Antibody Fv designs against a PAC domain-containing protein from Geobacteraceae

The binder, an antibody Fv, covered a surface of strands and loops on a PAC domain-containing protein from Geobacteraceae. The strands presented aromatic and aliphatic side chains alongside a lysine and an arginine, and the loops included both ends of the chain.

The target sequence, possibly one domain of the protein: MSWTAEKPTAAGKYWYDPNGHHKEGRQKHELRIVAIRPDANGNLVALLHGIADTSPIETLNGDWFGPLNPPV

The starting design: VH: QVQLVESGGGVVQPGRSLRLSCAASGFTYDFGDEHWVRQAPGKGLEWVAVMGDDESNKDYVDSVKGRFTISRDNSKNTLYLQMNRLRAEDTAVYYCAREEFSFIEDEEEDSYDVDLVWGQGTTVTVSS VL: DIQMTQSPSSLSASVGDRVTITCRASQGISNFLGWYQQKPGKAPKRLIYAASRLESGVPSRFSGSGSGTEFTLTISSVQPEDFVTYYCLQLYNNPLTFGGGTKVEIK

Here is the predicted structure of the unmutated complex.
Amino acid sequence: MSWTAEKPTAAGKYWYDPNGHHKEGRQKHELRIVAIRPDANGNLVALLHGIADTSPIETLNGDWFGPLNPPV
Amino acid sequence: QVQLVESGGGVVQPGRSLRLSCAASGFTYDFGDEHWVRQAPGKGLEWVAVMGDDESNKDYVDSVKGRFTISRDNSKNTLYLQMNRLRAEDTAVYYCAREEFSFIEDEEEDSYDVDLVWGQGTTVTVSS
Amino acid sequence: DIQMTQSPSSLSASVGDRVTITCRASQGISNFLGWYQQKPGKAPKRLIYAASRLESGVPSRFSGSGSGTEFTLTISSVQPEDFVTYYCLQLYNNPLTFGGGTKVEIK
């Protein structure tokens, strides 16, 4: 499993790096987990912990690592 | 750091019900799954149930299916285990546990870690 | 479900002895294995994560090795506080499964 700039195409949990600093090895505190889920129309949206509103996945242009643990 | 506190344990007769609670406090993060794990006296640890971060994703160990129900009240930040038709073999300390994720940098290949944050447990005794 | 076979179920040791505990998974779990210590009346505490990485604050006498299906916890020189119970836990797939435990007793 490796980092990619390609956006998630499946629902799940992902590590997200908004600025691509994972390549520098010292920016761990910038990494966050993003939940990717379908909305009512089946479009994938992003949910960040502590943020009430979902974001269109198109607005998250950083790097991705995942998905984490498959759903139960 | 999340802190978990279980409550609702007690001594009951076979066939009765109990509801366990797991109150979470501190930071909530990372969309981790929530688990119930039990330990019978003098025995090892046994996974009992899981609640996904999406409340529709639930699963149970076979011995409790149809009798136990895991649920969550997000307004109280509390996980529940409804235990119906209790049996002597359900006697155990019940722990709640929550997944916590950490990223692992490695020169060969990056990965991630999954840890469990544990509560201190609540005791259920089912006896005549 | 993934079966975790832990051995031995108990062992006796003197302070200063080298202790080795093993776990075998019924299928490959990569490095998604943790080693946990449990003192009487307490919740388990993690010692080793990702099969071989030492948790912060855990003494360096503890080490883990293995990948795939075979895993080992080693205590290089057992101390008085180490005479407790140890478990492996796989975190590769739900349901989470534990080894049967190893009680380390003073000889």

All structures and binding effects described here were computed, and none was measured. Binder residues carry H: for the heavy chain or L: for the light chain, and residues without a prefix belong to the target. Numbering runs sequentially along each chain and follows no antibody scheme.

At the start, H:Phe31 in CDR-H1 lay against Lys13, Ile33, Ala35 and Leu47 through His49, while H:Asp33 and H:Asp53 formed salt bridges to Lys13. The long CDR-H3 spread over Trp3, Trp15, Phe65 and Leu68. Each design was compared with the reference, meaning the best design up to that point.

1. The binder was changed by H:phenylalanine 101 to tyrosine and H:aspartate 110 to asparagine, both in CDR-H3. What followed for predicted binding was impairment. The tyrosine kept the phenylalanine's packing on Trp15, Ile33 and Leu68 but lost Lys13. H:Asp110 had hydrogen-bonded to Trp3 and rested on Phe65, whereas the neutral asparagine held no lasting contact. H:Phe31 also lost Ile33 and Leu48, and new contacts elsewhere with Arg32 and Asn69 apparently did not compensate. Either substitution could have been responsible, and neither was kept.

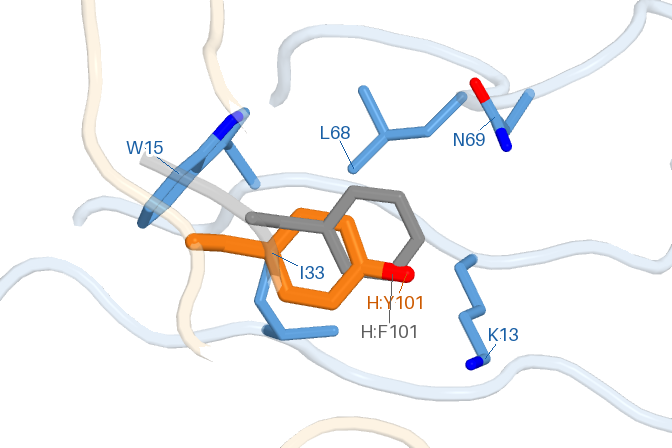
H:phenylalanine 101 to tyrosine is shown with the old side chain in gray, the new one in orange, and target residues including Lys13, Trp15, Ile33 and Leu68 in blue. Throughout, dashed lines are the polar contacts of just the one model drawn; the text counts only contacts that most of the models share.

2. With H:valine 50 to leucine and H:tyrosine 112 to asparagine in place, the binder was predicted to fall far short of the reference. Position H:50 in CDR-H2 had no stable contact before or after. H:Tyr112 in CDR-H3 had packed against Trp15 and Leu68 and hydrogen-bonded to the Asn69 backbone. The binder now sat differently, with the asparagine touching Trp15 and bonding to the Leu31 backbone. The short amide probably could not replace both the ring's surface and the hydroxyl's reach. The pair was dropped.

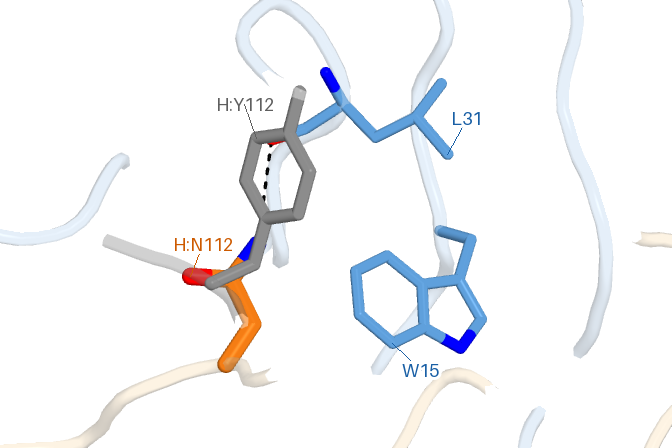
H:tyrosine 112 to asparagine is shown beside Trp15 and Leu31, with the old binder laid onto the new pose.

3. When H:tyrosine 112 to phenylalanine and L:leucine 91 to tyrosine were introduced, the computed verdict for binding was impairment. Without its hydroxyl, the ring at H:112 lost the hydrogen bond to Asn69, and it traded Trp15 for Met1 while keeping Leu68. Position L:91 in CDR-L3 only grazed Asn69 with either side chain. The hydroxyl may have helped to position the ring, although its effect was not isolated. The reference stayed unchanged.

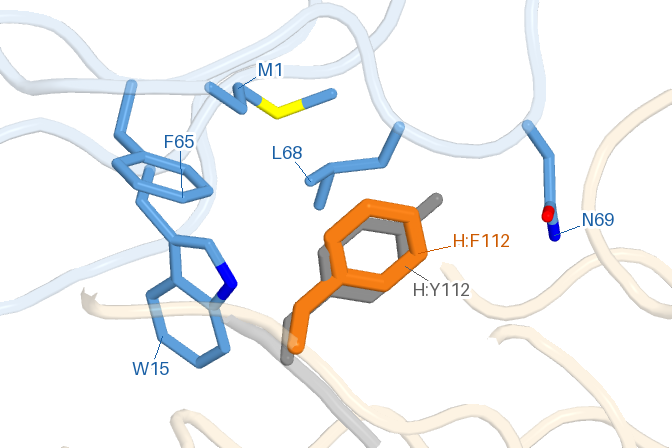
H:tyrosine 112 to phenylalanine is shown among Met1, Trp15, Phe65, Leu68 and Asn69.

4. Changing H:phenylalanine 101 to histidine and H:aspartate 110 to glycine was predicted to be a large setback. No reliable pose emerged, so the new contacts were unknown. Histidine put a more polar ring where phenylalanine had met Trp15, Ile33 and Leu68. Glycine removed the side chain next to Trp3 and Phe65 and may also have loosened CDR-H3. Neither was retained.

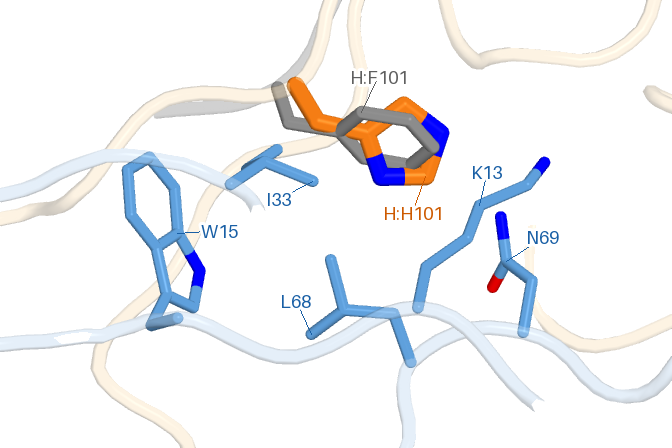
H:phenylalanine 101 to histidine is laid onto the reference pose near Lys13, Trp15, Ile33 and Leu68.

5. There was reason to expect that H:aspartate 30 to valine and H:phenylalanine 103 to methionine made binding much weaker. The binder could not be placed with confidence. H:Asp30 in CDR-H1 had only brushed His49, but H:Phe103 in CDR-H3 had nestled among Trp3, Trp15, Leu31 and Phe65. The likelier cause was therefore the exchange of a rigid, flat ring for a flexible chain in this largely aromatic patch. Both substitutions were discarded.

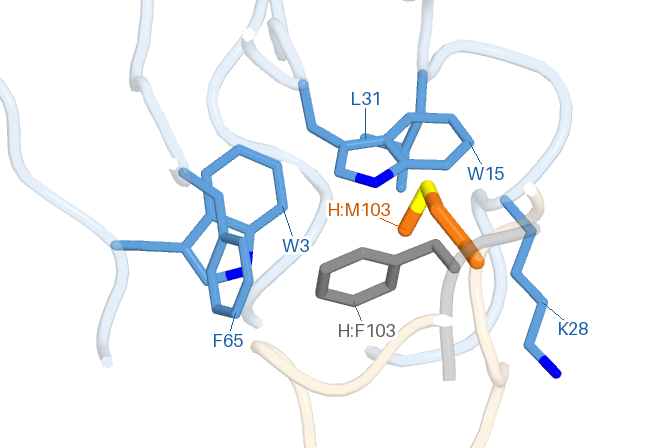
H:phenylalanine 103 to methionine is laid onto the reference pose among Trp3, Trp15, Leu31 and Phe65.

6. The computed reading of H:phenylalanine 103 to arginine with L:asparagine 93 to aspartate was a probable large loss in affinity. There was no dependable pose to inspect. Arginine would have brought a charge into the nonpolar surroundings of H:Phe103, where shedding water is likely to be costly. L:Asn93 in CDR-L3 had made only glancing contact with Pro70, though a penalty from the aspartate could not be excluded. The pair was set aside.

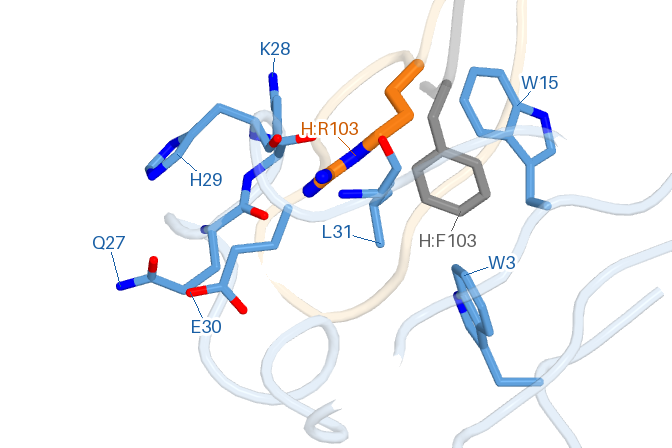
H:phenylalanine 103 to arginine is laid onto the reference pose near Trp3, Trp15 and Gln27 through Leu31.

7. The binder was changed by H:valine 50 to proline and H:tyrosine 112 to phenylalanine, and what followed was impairment of modelled binding. Like valine, the proline made no lasting target contact. H:Phe112 again lay on Met1 and Leu68, without Trp15 or the Asn69 hydrogen bond, and H:Asp110 lost its bond to Trp3. The same shift had occurred in design 3 with a different partner substitution, which strengthened the case for the tyrosine hydroxyl. Neither change was kept.

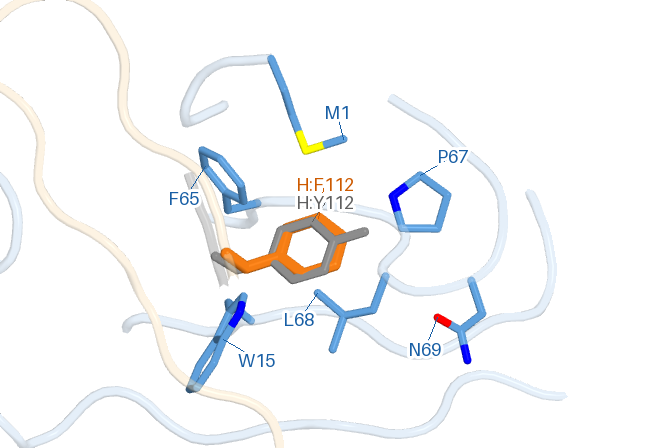
H:tyrosine 112 to phenylalanine is shown with Met1, Trp15, Phe65 and Pro67 through Asn69.

8. With H:threonine 28 to leucine and H:aspartate 59 to threonine in place, the binder appeared to roughly match the reference in predicted binding. Position H:28 in CDR-H1 kept its hydrogen bond to His49, which used the binder's backbone and so plausibly tolerated a new side chain. Position H:59 in CDR-H2 still had no stable contact. Elsewhere, H:Asp33 and H:Asn57 reached Val72 and H:Glu99 formed a salt bridge to Lys13, while H:Asp53 lost its packing on that lysine. The starting design remained the reference.

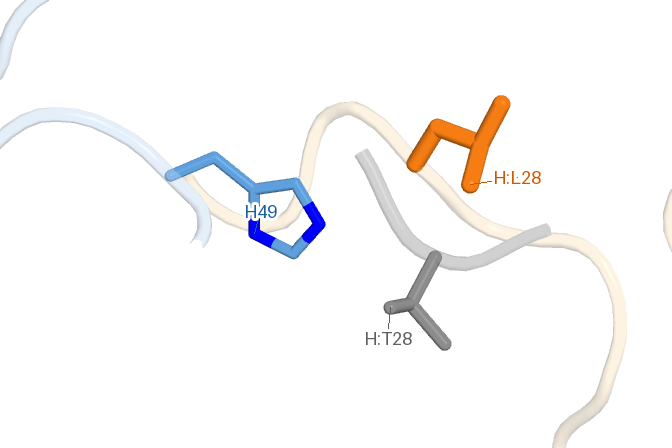
H:threonine 28 to leucine is shown beside His49, with the old binder laid onto the new pose.

9. When H:tyrosine 29 to leucine and H:aspartate 53 to tyrosine were introduced, the computed verdict for binding was improvement. In CDR-H1, the tyrosine's packing on His49 gave way to a light touch of leucine on Ile33. In CDR-H2, position H:53 gave up salt bridges to Lys13 and Arg37, but its new ring extended the packing from Lys13 to Ala35 and Val72. H:Glu99 paired with Lys13, H:Tyr112 reached Phe65, and L:Phe32 met Asn69. The H:Glu99 bridge had appeared in design 8 without a net benefit, so broader nonpolar packing was a plausible explanation, though neither substitution was tested alone. Both were carried forward in the new reference.

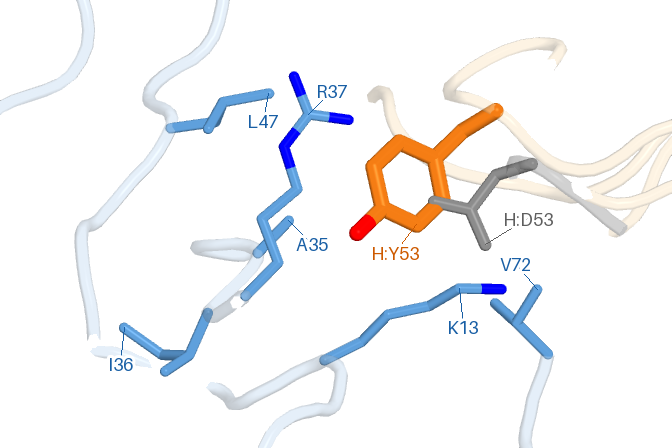
H:aspartate 53 to tyrosine is shown near Lys13, Ala35, Arg37 and Val72.

10. Changing H:aspartate 30 to phenylalanine and H:tyrosine 112 to serine was, by prediction, a severe setback. The model gave no trustworthy placement. In the reference, H:Asp30 rested on His49, while H:Tyr112 covered Trp15, Phe65 and Leu68 and hydrogen-bonded to Asn69. Serine kept a hydroxyl but probably lacked the length and surface for either role, and the bulky ring at H:30 may have added to the loss. The pair was dropped.

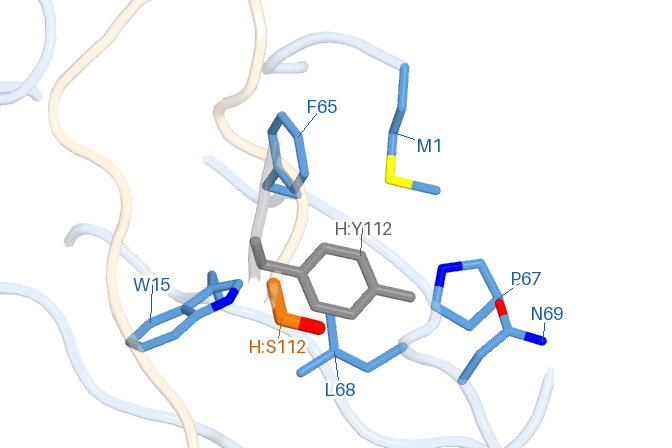
H:tyrosine 112 to serine is laid onto the reference pose near Trp15, Phe65, Leu68 and Asn69.

11. There was reason to expect that H:glutamate 105 to serine and L:phenylalanine 32 to isoleucine made binding stronger. The glutamate in CDR-H3 had only skimmed His22, Gly25 and Lys28, whereas the serine settled against Lys28. In CDR-L1, isoleucine lay on Asn69 as phenylalanine had. A compact side chain may have fitted better beside Lys28, but H:Phe101 lost Trp15 and H:Tyr112 lost Phe65, so the contacts did not fully explain the gain. Both substitutions were carried forward, and this design became the reference.

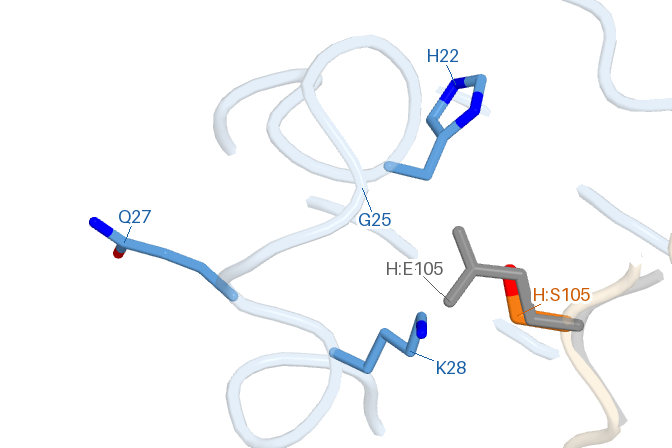
H:glutamate 105 to serine is shown with His22, Gly25, Gln27 and Lys28.

12. The computed reading of H:phenylalanine 101 to leucine with H:serine 105 to arginine was a probable steep loss in affinity. Leucine kept Lys13 and Ile33 but no longer reached Leu68. Arginine exchanged the packing on Lys28 for a hydrogen bond to the His22 backbone. H:Tyr53 lost Val72, H:Glu99 lost Pro70, and H:Tyr112 lost a hydrogen bond to Asn69, although other contacts formed with Lys13, Asn69 and Val72. The smaller leucine or the longer arginine may have shifted how CDR-H3 sat. Neither was retained.

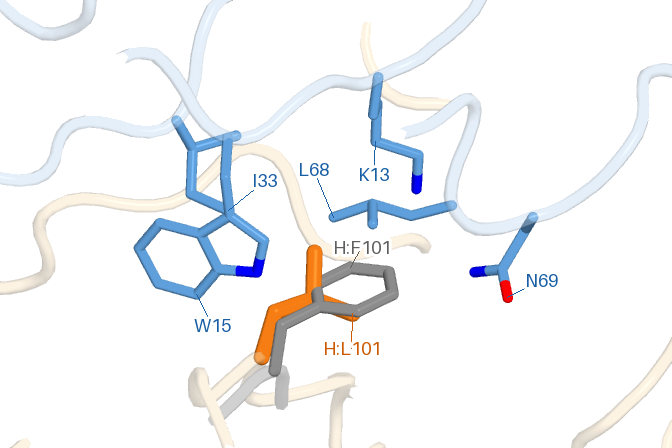
H:phenylalanine 101 to leucine is shown among Lys13, Trp15, Ile33, Leu68 and Asn69.

13. The binder was changed by H:phenylalanine 103 to arginine and L:asparagine 94 to methionine, and what followed for predicted binding was severe impairment. Its position on the target was uncertain. L:Asn94 in CDR-L3 had scarcely met Pro70 and Pro71. As in design 6, a charged side chain had replaced the ring among Trp3, Trp15, Leu31 and Phe65, and the repeated result pointed to the arginine. The reference stood.

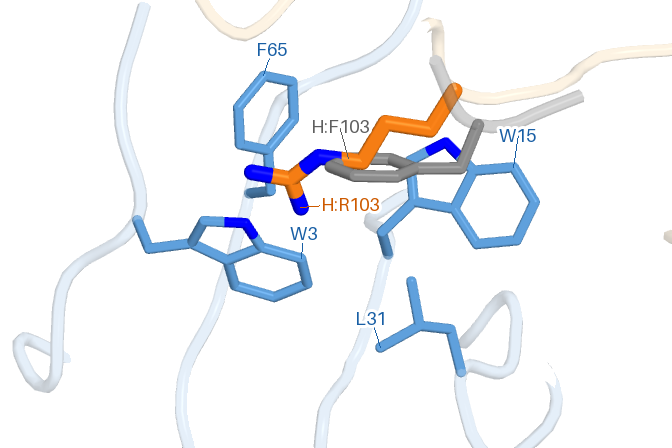
H:phenylalanine 103 to arginine is laid onto the reference pose among Trp3, Trp15, Leu31 and Phe65.

14. With H:aspartate 33 to glutamate and H:phenylalanine 103 to isoleucine in place, the binder was predicted to underperform the reference by a wide margin. No convincing pose was found. Glutamate preserved the charge that had paired with Lys13, but its extra length may have disturbed the salt bridge. Isoleucine, like methionine earlier, was nonpolar but had no ring, suggesting that hydrophobicity alone was insufficient at H:103. Both were discarded.

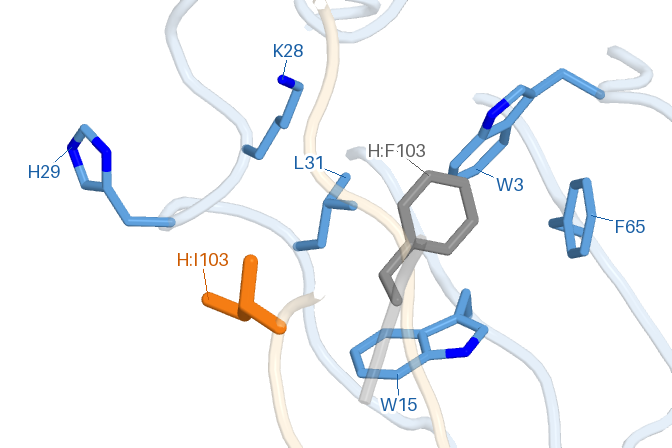
H:phenylalanine 103 to isoleucine is laid onto the reference pose near Trp3, Trp15, Leu31 and Phe65.

15. When H:phenylalanine 31 to methionine and H:aspartate 33 to tyrosine were introduced, the computed verdict for binding was severe impairment. The complex could not be modelled reliably. Methionine could in principle have kept the backbone hydrogen bond from H:31 to Lys13, but it lacked the ring that had lain among Ile33, Ala35, Leu47, Leu48 and His49. Tyrosine added bulk and removed a charge partner of Lys13. Either change could have unseated CDR-H1, and neither was kept.

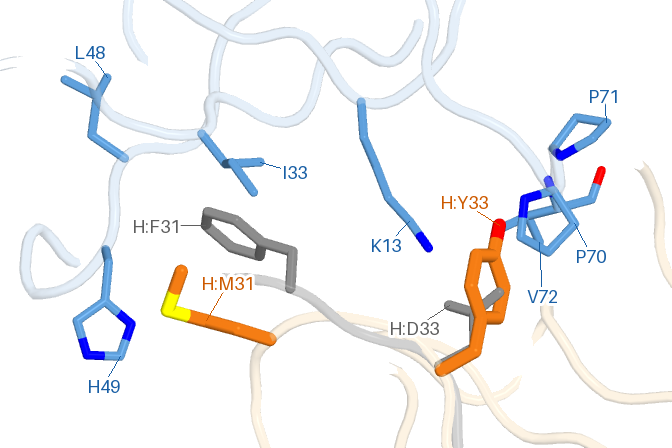
H:phenylalanine 31 to methionine and H:aspartate 33 to tyrosine are laid onto the reference pose near Lys13, Ile33, Leu48, His49 and Pro70 through Val72.

The best design overall was design 11: VH: QVQLVESGGGVVQPGRSLRLSCAASGFTLDFGDEHWVRQAPGKGLEWVAVMGYDESNKDYVDSVKGRFTISRDNSKNTLYLQMNRLRAEDTAVYYCAREEFSFISDEEEDSYDVDLVWGQGTTVTVSS VL: DIQMTQSPSSLSASVGDRVTITCRASQGISNILGWYQQKPGKAPKRLIYAASRLESGVPSRFSGSGSGTEFTLTISSVQPEDFVTYYCLQLYNNPLTFGGGTKVEIK

It carried H:tyrosine 29 to leucine, H:aspartate 53 to tyrosine, H:glutamate 105 to serine and L:phenylalanine 32 to isoleucine. It was predicted to bind better than the starting design, with moderate confidence in the modelled interface.

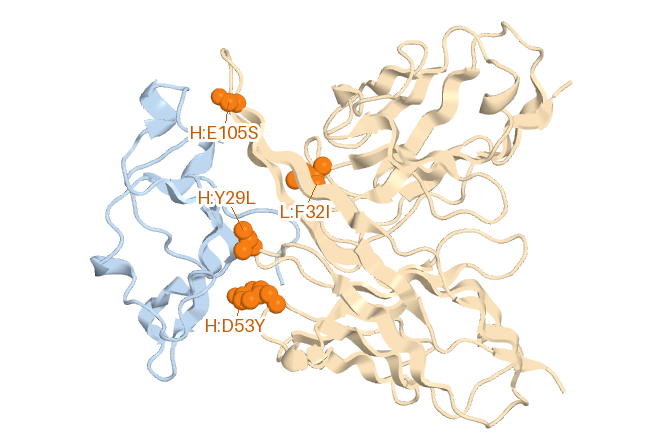
The whole final complex is shown with the target in pale blue, the binder in pale orange, and the side chains that differ from the start as orange spheres.

The predictions favored aromatic side chains over the target's nonpolar surface: phenylalanine at H:103 among Trp3, Trp15, Leu31 and Phe65, phenylalanine at H:101 spanning Lys13, Ile33 and Leu68, and tyrosine at H:112 to combine packing with hydrogen bonding to Asn69. With less evidence, they favored keeping H:Phe31 on the patch around Ile33 and Leu47, H:Asp33 at Lys13, and H:Asp110 at Trp3. Gains came with tyrosine at H:53 paired with leucine at H:29, and with serine at H:105 paired with isoleucine at L:32. The target's charges still had partners in the final model, with H:Asp33 and H:Glu99 at Lys13 and H:Asp54 at Arg37. Because substitutions always came in pairs, each single-position preference remained an inference. The predictions argued most consistently against a charged or non-aromatic residue at H:103, a smaller or more polar one at H:101, and the loss of either the ring or the hydroxyl at H:112.